The binder covers a patch of β-strands and adjoining loops on an Apple domain of human coagulation factor XI. One strand mixes acidic and aliphatic side chains and offers its backbone for hydrogen bonding, while lysines, arginines and a tyrosine lie nearby.

Target sequence: CHSSFYHDTDFLGEELDIVAAKSHEACQKLCTNAVRCQFFTYTPAQASCNEGKGKCYLKLSSNGSPTKILHGRGGISGYTLRLC

Starting nanobody (VHH): EVQLVESGGGLVQPGGSLRLSCAASGFKVSDRAMSWVRQAPGKGLEWIGRIFISGRTYYNPSLKSLVTISRDNSKNTLYLQMNSLRAEDTATYYCARVSQDSFSDAGDLGAFDYWGQGTTVTVSS

The predicted pose of the binder on its target:
Amino acid sequence: CHSSFYHDTDFLGEELDIVAAKSHEACQKLCTNAVRCQFFTYTPAQASCNEGKGKCYLKLSSNGSPTKILHGRGGISGYTLRLC
Amino acid sequence: EVQLVESGGGLVQPGGSLRLSCAASGFKVSDRAMSWVRQAPGKGLEWIGRIFISGRTYYNPSLKSLVTISRDNSKNTLYLQMNSLRAEDTATYYCARVSQDSFSDAGDLGAFDYWGQGTTVTVSS
């Protein structure tokens, strides 16, 4: 069970959906509630005076793990809690 | 081997409707995000829309009222329904598979790993 958040980390994989979320914790909940979502990357809103919502990239792969992991782009990534 | 084959193009009258098909092989369309793109004669590529694995669709705002993307997972086929066609919709229409090795916003044309050969739609009065 992978409940940790991975800061400054992008998880790549197949695009299940991209949805708005107000936090990386909300993004993990969205992934957990989406039956096919295995992992996610959250990127915060680019402007603090905008709607304040970031992008939640919901993803999957053939084995449940990211196909590639990138660092240095400011995203926060994690896994679905559904398999816990 | 991954292949995407578009079909259903042809001559259509202004105001008419047309449904294009994209038959996929080598992968399941239900397992990948997919997109439609078009290229009018002498112009650059224009993104039409994307269907995510969830089935949710996102469209180019300038085309949103005219197009619908769907898929039939049992036939492994992606569709583009076009309505109220005008001469400016004359183009070659391509389906494309979204790459798993990049981030992409819905309108990002640089995020595809496989393309079809295209099907040509001509709208003429």
């Amino acid at each position: 069970c992978h409940s940790s958040f991975y800061h400054d980390t992008d998880f790549l994989g197949e695009e299940l959906d991209i949805v708005a979320a107000k936090s990386h914790e909300a993004c993990q909940k969205l992934c957990t509630n989406a039956v096919r979502c295995q992992f996610f990357t959250y990127t915060p809103a680019q402007a603090s005076c905008n709607e304040g919502k970031g992008k939640c990239y919901l993803k999957l792969s053939s084995n449940g793990s990211p196909t590639k992991i990138l660092h240095g782009r400011g995203g926060i990534s994690g896994y679905t809690l559904r398999l816990c | 081997e991954v292949q995407l084959v578009e079909s259903g193009g042809g001559l259509v009258q202004p105001g008419g409707s047309l449904r294009l098909s994209c038959a996929a092989s080598g992968f399941k369309v239900s397992d990948r995000a997919m997109s439609w793109v078009r290229q009018a004669p002498g112009k650059g590529l224009e993104w039409i829309g994307r269907i995510f694995i969830s089935g949710r669709t996102y469209y180019n705002p300038s085309l949103k009222s005219l197009v619908t993307i769907s898929r039939d997972n049992s036939k492994n086929t992606l569709y583009l329904q076009m309505n109220s066609l005008r001469a400016e919709d004359t183009a070659t229409y391509y389906c494309a598979r979204v790459s798993q090795d990049s981030f992409s916003d819905a309108g990002d044309l640089g995020a595809f790993d496989y393309w079809g050969q295209g099907t040509t739609v001509t709208v003429s009065s």

All structures and binding outcomes here are predictions, with no experimental measurements behind them. Numbering is sequential along each chain.

Initially, binder Phe52, Ile53 and Ser54 in CDR2 lie along target Glu14 to Ile18. Binder Arg32, Arg50 and Arg56 pair with target Glu14, Glu15 and Asp17, respectively, and CDR3 reaches target Gly13 and Tyr57. Each trial modifies the template, meaning the best design so far.

For the R56N/Y58N/D101W/D105P variant, the predicted strength of binding persists. Asn56 trades a salt bridge to target Asp17 for a hydrogen bond, Pro105 gives up target Lys55 and Tyr57, and position 58 still has no stable partner. Trp101 gains packing against target Lys68, which may compensate. The template is unchanged.

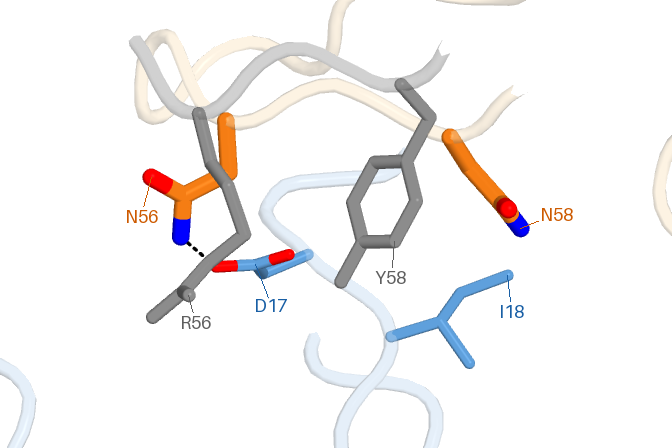
R56N/Y58N near target Asp17 and Ile18, with old side chains gray, new ones orange and target residues blue. Only one of the repeated predictions is pictured each time, with dashes for its possible hydrogen bonds; the discussion ignores those that don't recur across predictions.

There is reason to expect that A33N/F52L/S102W/D105Y makes binding neither stronger nor weaker. The replacements remove the Phe52 ring from target Glu15 to Ile18 and the Asp105 charge from target Lys55. The variant cannot be placed reliably on the target, so contacts cannot explain the tie, and it is set aside.

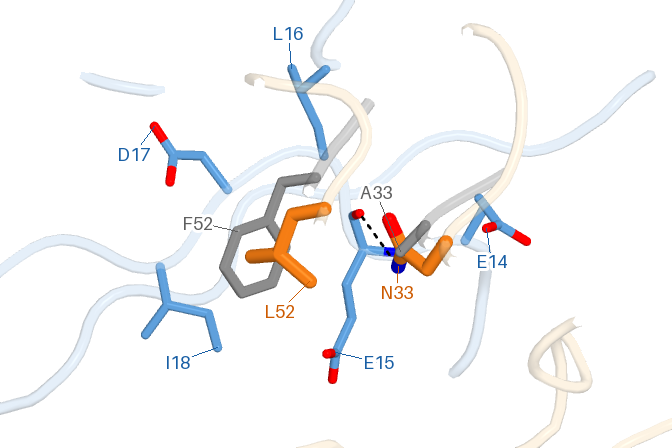
F52L/A33N beside target Glu14 to Ile18.

In the F103P variant, the modelled interaction with the target is greatly strengthened. Phe103 in CDR3 lies against target Asp10, Leu12, Thr41, Tyr57 and Lys59, whereas proline rests on target Arg73. The neighboring Ser104 gains a backbone hydrogen bond to target Asp10, although Asp105 loses its salt bridge to target Lys55. Proline restricts the backbone and may favor a better-fitting loop shape. This variant becomes the template.

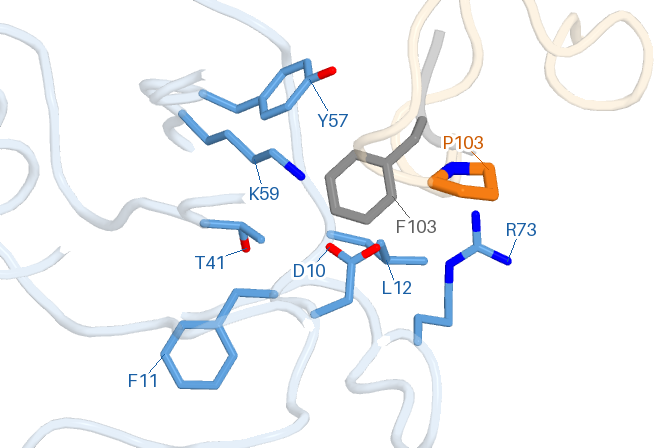
F103P among target Asp10, Tyr57, Lys59 and Arg73.

If I53L/V98N/S104H/A106Y is tested, it should come out behind the template. Leu53 keeps its backbone bonds but stops packing against target Glu14 and Glu15, while position 98 remains marginal. His104 loses the hydrogen bonds to target Asp10 and Tyr57, and Tyr106 loses a backbone bond to that same tyrosine. Any of these losses could be responsible.

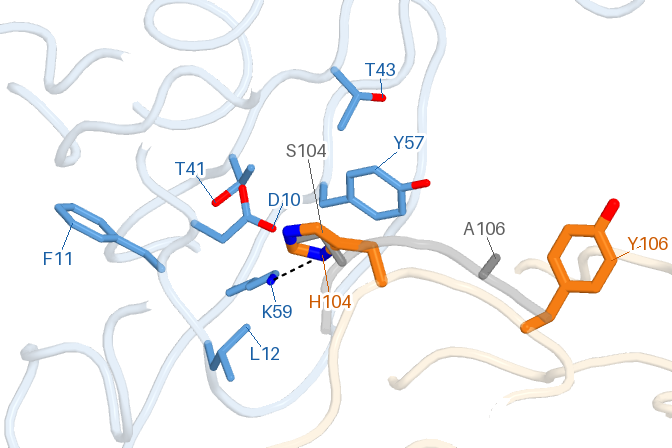
S104H/A106Y near target Asp10, Thr41, Tyr57 and Lys59.

The S104N replacement seems to help predicted binding. Like serine, asparagine hydrogen-bonds to target Asp10 and Lys59 and lies against target Tyr57, but its longer amide may reach the charged pair more comfortably. Elsewhere, binder Asp31 regains a salt bridge to target Arg36. The template now carries F103P/S104N.

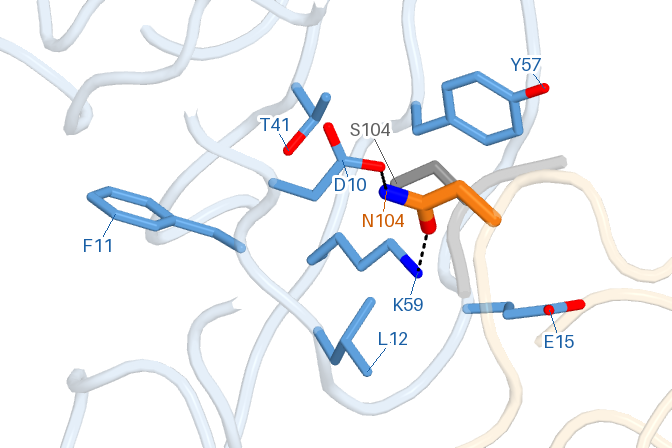
S104N beside target Asp10, Tyr57 and Lys59.

Carrying R56N/Q100E/D101N/N104G, the nanobody is probably a weaker binder than the template. Asn56 forfeits the salt bridge to target Asp17, Glu100 brings negative charge near target Glu14, and Asn101 adds contact with target Lys68. Gly104 exchanges the asparagine's contacts for a backbone bond to target Glu15. Salt bridges to target Arg36 and Arg73 also disappear, leaving several possible causes.

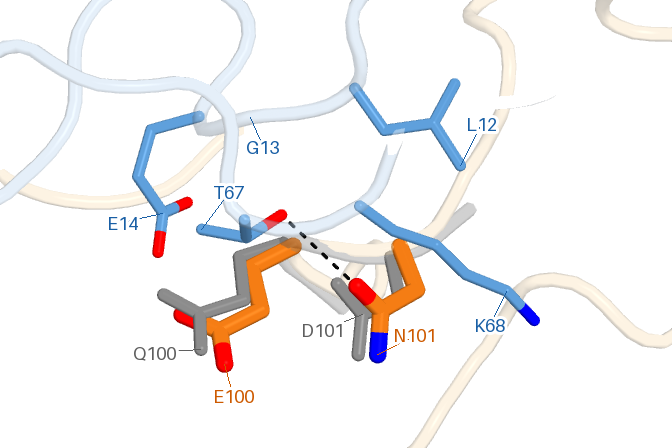
Q100E/D101N near target Glu14, Thr67 and Lys68.

For the Q100E variant, the computed strength of binding shrinks. Glutamate keeps the glutamine's backbone bonds to target Gly13 and Thr67, as well as its packing. Because the side chains are similar in shape, repulsion from target Glu14 is the likely cost.

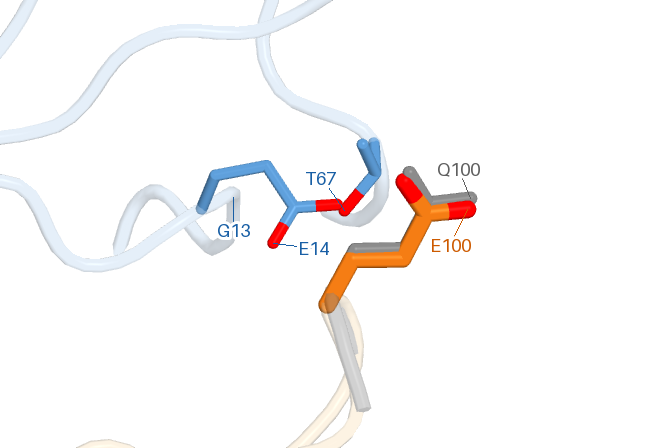
Q100E beside target Gly13, Glu14 and Thr67.

Q100N/S54H/D101Q/D105N is expected to make binding weaker. His54 loses the serine's hydrogen bond to target Asp17, Gln101 trades a bond to target Thr67 for contact with target Lys68, and Asn105 cannot keep the salt bridge to target Arg73. A new hydrogen bond from Asn100 to target Glu14 apparently does not make up the difference.

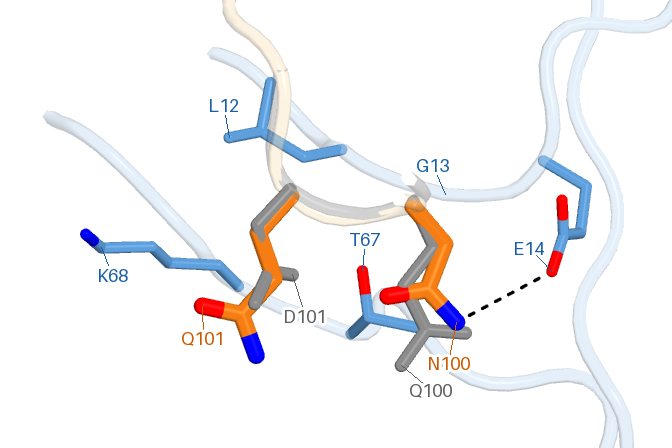
Q100N/D101Q near target Glu14, Thr67 and Lys68.

In the Q100L variant, the predicted interaction is weakened. Leucine still touches target Glu14 but loses the backbone bond to target Gly13, and binder Arg32 and Arg56 lose their salt bridges. This suggests that position 100 influences how the binder sits along the whole acidic strand.

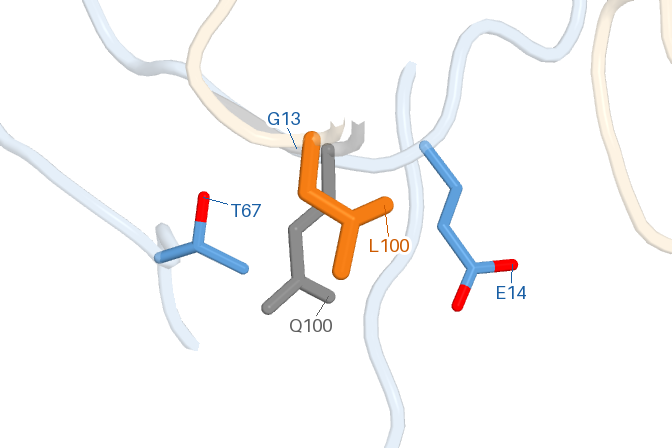
Q100L beside target Gly13, Glu14 and Thr67.

If D101N is tested, it should come out level with the template. Asparagine preserves the hydrogen bond to target Thr67 and adds packing against target Lys68, so the aspartate's charge appears dispensable. The template keeps Asp101.

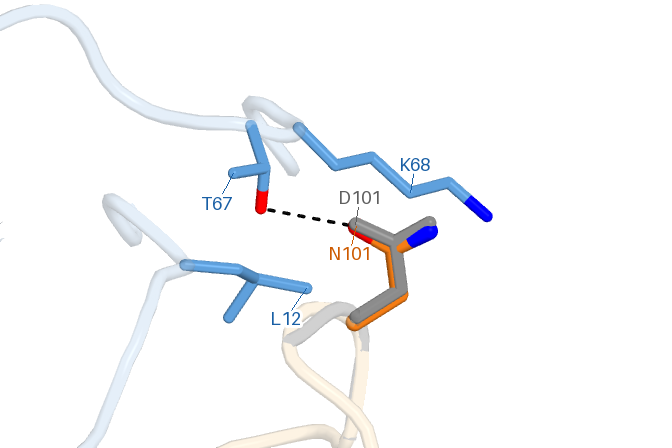
D101N near target Leu12, Thr67 and Lys68.

The R32H/F52Y/I53F/S102W combination seems to hurt modelled binding severely. In the template, Arg32 pairs with target Glu14, Phe52 and Ile53 cover the acidic strand, and Ser102 only grazes target Leu12. Lost charge and added bulk may spoil that fit, but no dependable structure shows the new contacts.

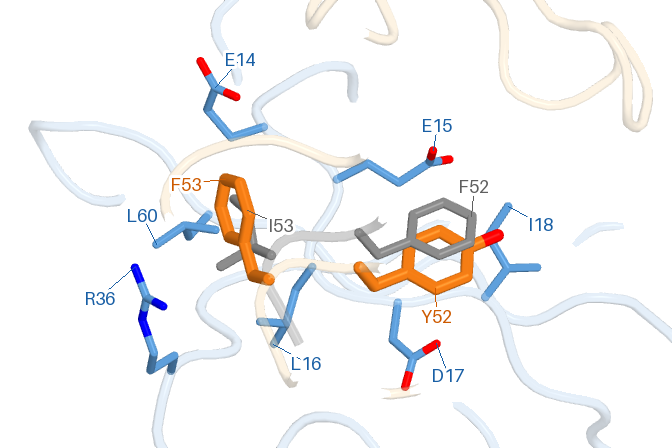
I53F/F52Y near target Glu14 to Ile18, Arg36 and Leu60.

Carrying S30D, the nanobody is predicted to bind no differently from the template. Serine and aspartate at this CDR1 position both merely brush target Arg36, and the added charge forms no salt bridge. Ser30 stays.

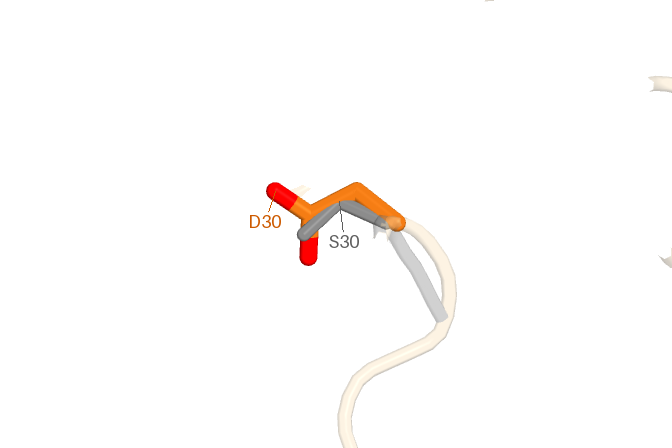
S30D, with no target residue close enough to draw.

For the D31W/R32K/Q100V/N104S variant, the computed strength of binding holds steady. Trp31 gives up the salt bridge to target Arg36, but Lys32 maintains the one to target Glu14. Val100, unlike leucine, keeps the backbone bond to target Gly13, and Ser104 still bonds to target Asp10 and Lys59. New contacts, including binder Tyr58 with target Lys55, may offset the losses. The template stands.

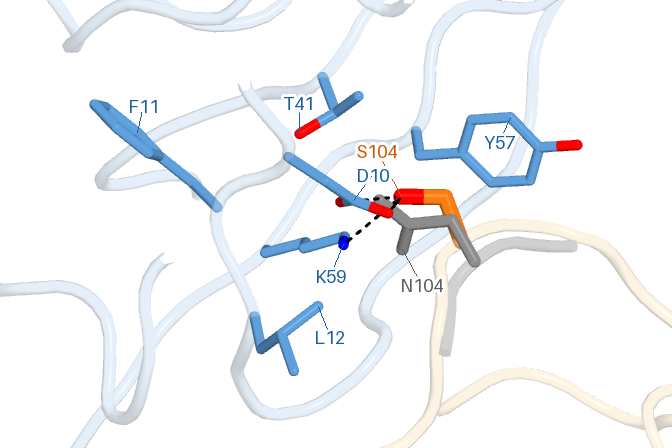
N104S beside target Asp10, Tyr57 and Lys59.

There is reason to expect that N104I makes binding much weaker. Isoleucine presses against target Asp10, Thr41 and Tyr57 but makes none of the asparagine's hydrogen bonds. A branched hydrocarbon here probably shields charged groups from water without offering them a partner.

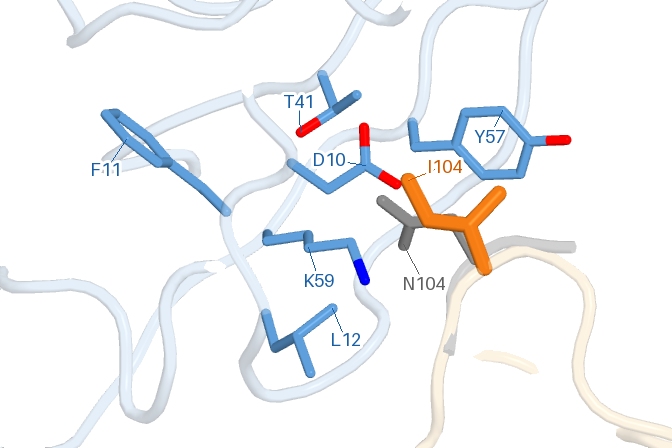
N104I among target Asp10, Thr41, Tyr57 and Lys59.

In the F52Y variant, the modelled interaction is weakened. Either ring covers target Glu15, Asp17 and Ile18, so the local contacts do not explain the result. The hydroxyl may shift the binder, since Gln100 loses its packing against target Glu14 and Asp105 its salt bridge to target Arg73.

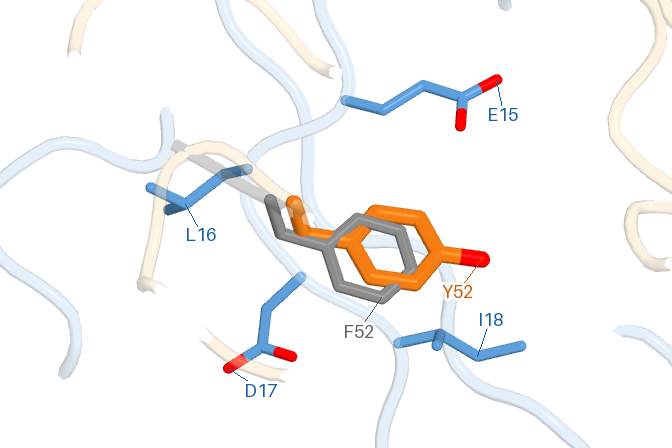
F52Y beside target Glu15 to Ile18.

If V29F/R32K/Y58D/N104G is tested, it should come out far ahead of the template. Lys32 preserves the salt bridge to target Glu14, neither Phe29 nor Asp58 makes lasting contact, and Gly104 surrenders the asparagine's hydrogen bonds. Meanwhile, target Glu15 gains packing from binder Val98 and a hydrogen bond from binder Ser102. Glycine may let CDR3 settle toward the strand, but it also appears in an earlier losing combination, and no single replacement can be credited. All four enter the template.

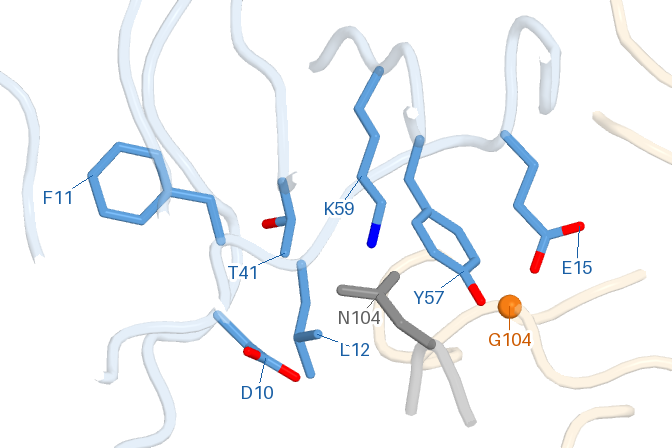
N104G near target Asp10, Glu15, Tyr57 and Lys59.

The A33S/F52Y/Q100Y/D101H combination seems to hurt predicted binding badly. Tyr100 leaves target Gly13, Glu14 and Thr67 for target Leu12, while His101 moves from target Thr67 and Lys68 to target Glu15 and Tyr57. Ser33 gains a bond to the backbone of target Glu15, but target Leu16 loses both its packing with position 52 and its backbone bond to binder Ile53. The larger residues plausibly displace CDR3 and loosen CDR2.

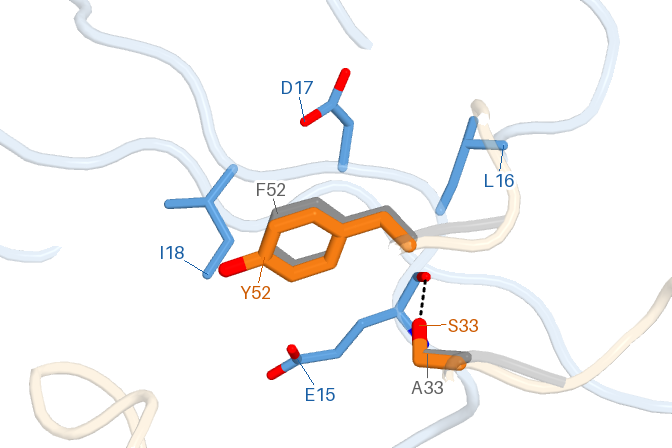
F52Y/A33S beside target Glu15 to Ile18.

Carrying S99Q, the nanobody is expected to be a weaker binder than the template. Serine only grazes target Gly13, and glutamine gains no firm contact. Binder Ser102 and Gly104 add contacts with target Glu15, but Gln100 stops packing against target Glu14, so the longer side chain may disturb its neighbor.

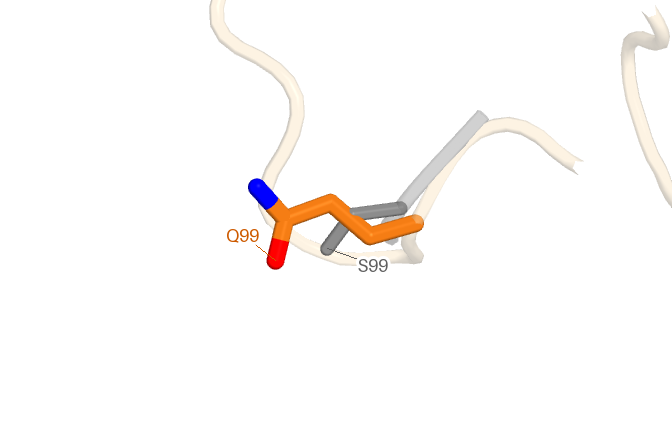
S99Q, with no target residue close enough to draw.

The best design overall carries V29F/R32K/Y58D/F103P/S104G relative to the start. It is predicted to bind far better than the starting nanobody, and its interface is modelled with confidence.

Final sequence: EVQLVESGGGLVQPGGSLRLSCAASGFKFSDKAMSWVRQAPGKGLEWIGRIFISGRTDYNPSLKSLVTISRDNSKNTLYLQMNSLRAEDTATYYCARVSQDSPGDAGDLGAFDYWGQGTTVTVSS

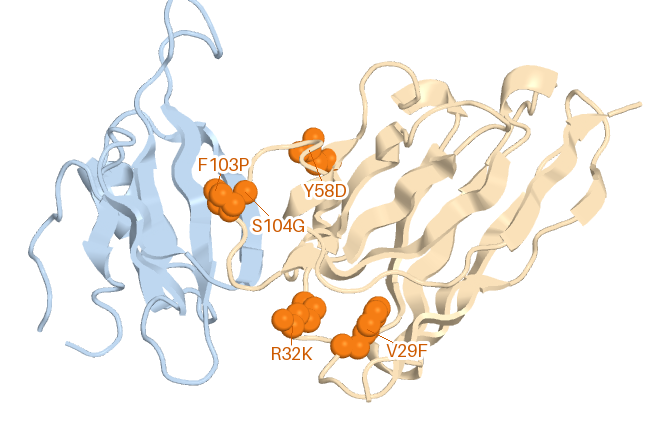
The final complex, with the target pale blue, the binder pale orange and side chains that differ from the start as orange spheres.

The predictions favor a binder that matches target Gly13 to Ile18 in both backbone and charge. Binder Phe52 and Ile53 supply hydrophobic packing, while Ile53, Ser54 and Gln100 hydrogen-bond to the target backbone. Basic side chains at binder positions 32, 50 and 56 meet the strand's acids, with lysine or arginine serving at 32. Binder Asp31 and Asp105 pair with target Arg36 and Arg73, although both pairings can be lost in a combination that ties.

In CDR3, the predictions favor glutamine at 100, aspartate or asparagine at 101, and proline at 103, the largest gain traced to a single replacement. Position 104 suits a compact polar residue, asparagine more than serine, or glycine in the company of Phe29, Lys32 and Asp58. The replacements to avoid, each predicted to weaken binding on its own, are tyrosine at 52, glutamine at 99, glutamate or leucine at 100 and, above all, isoleucine at 104.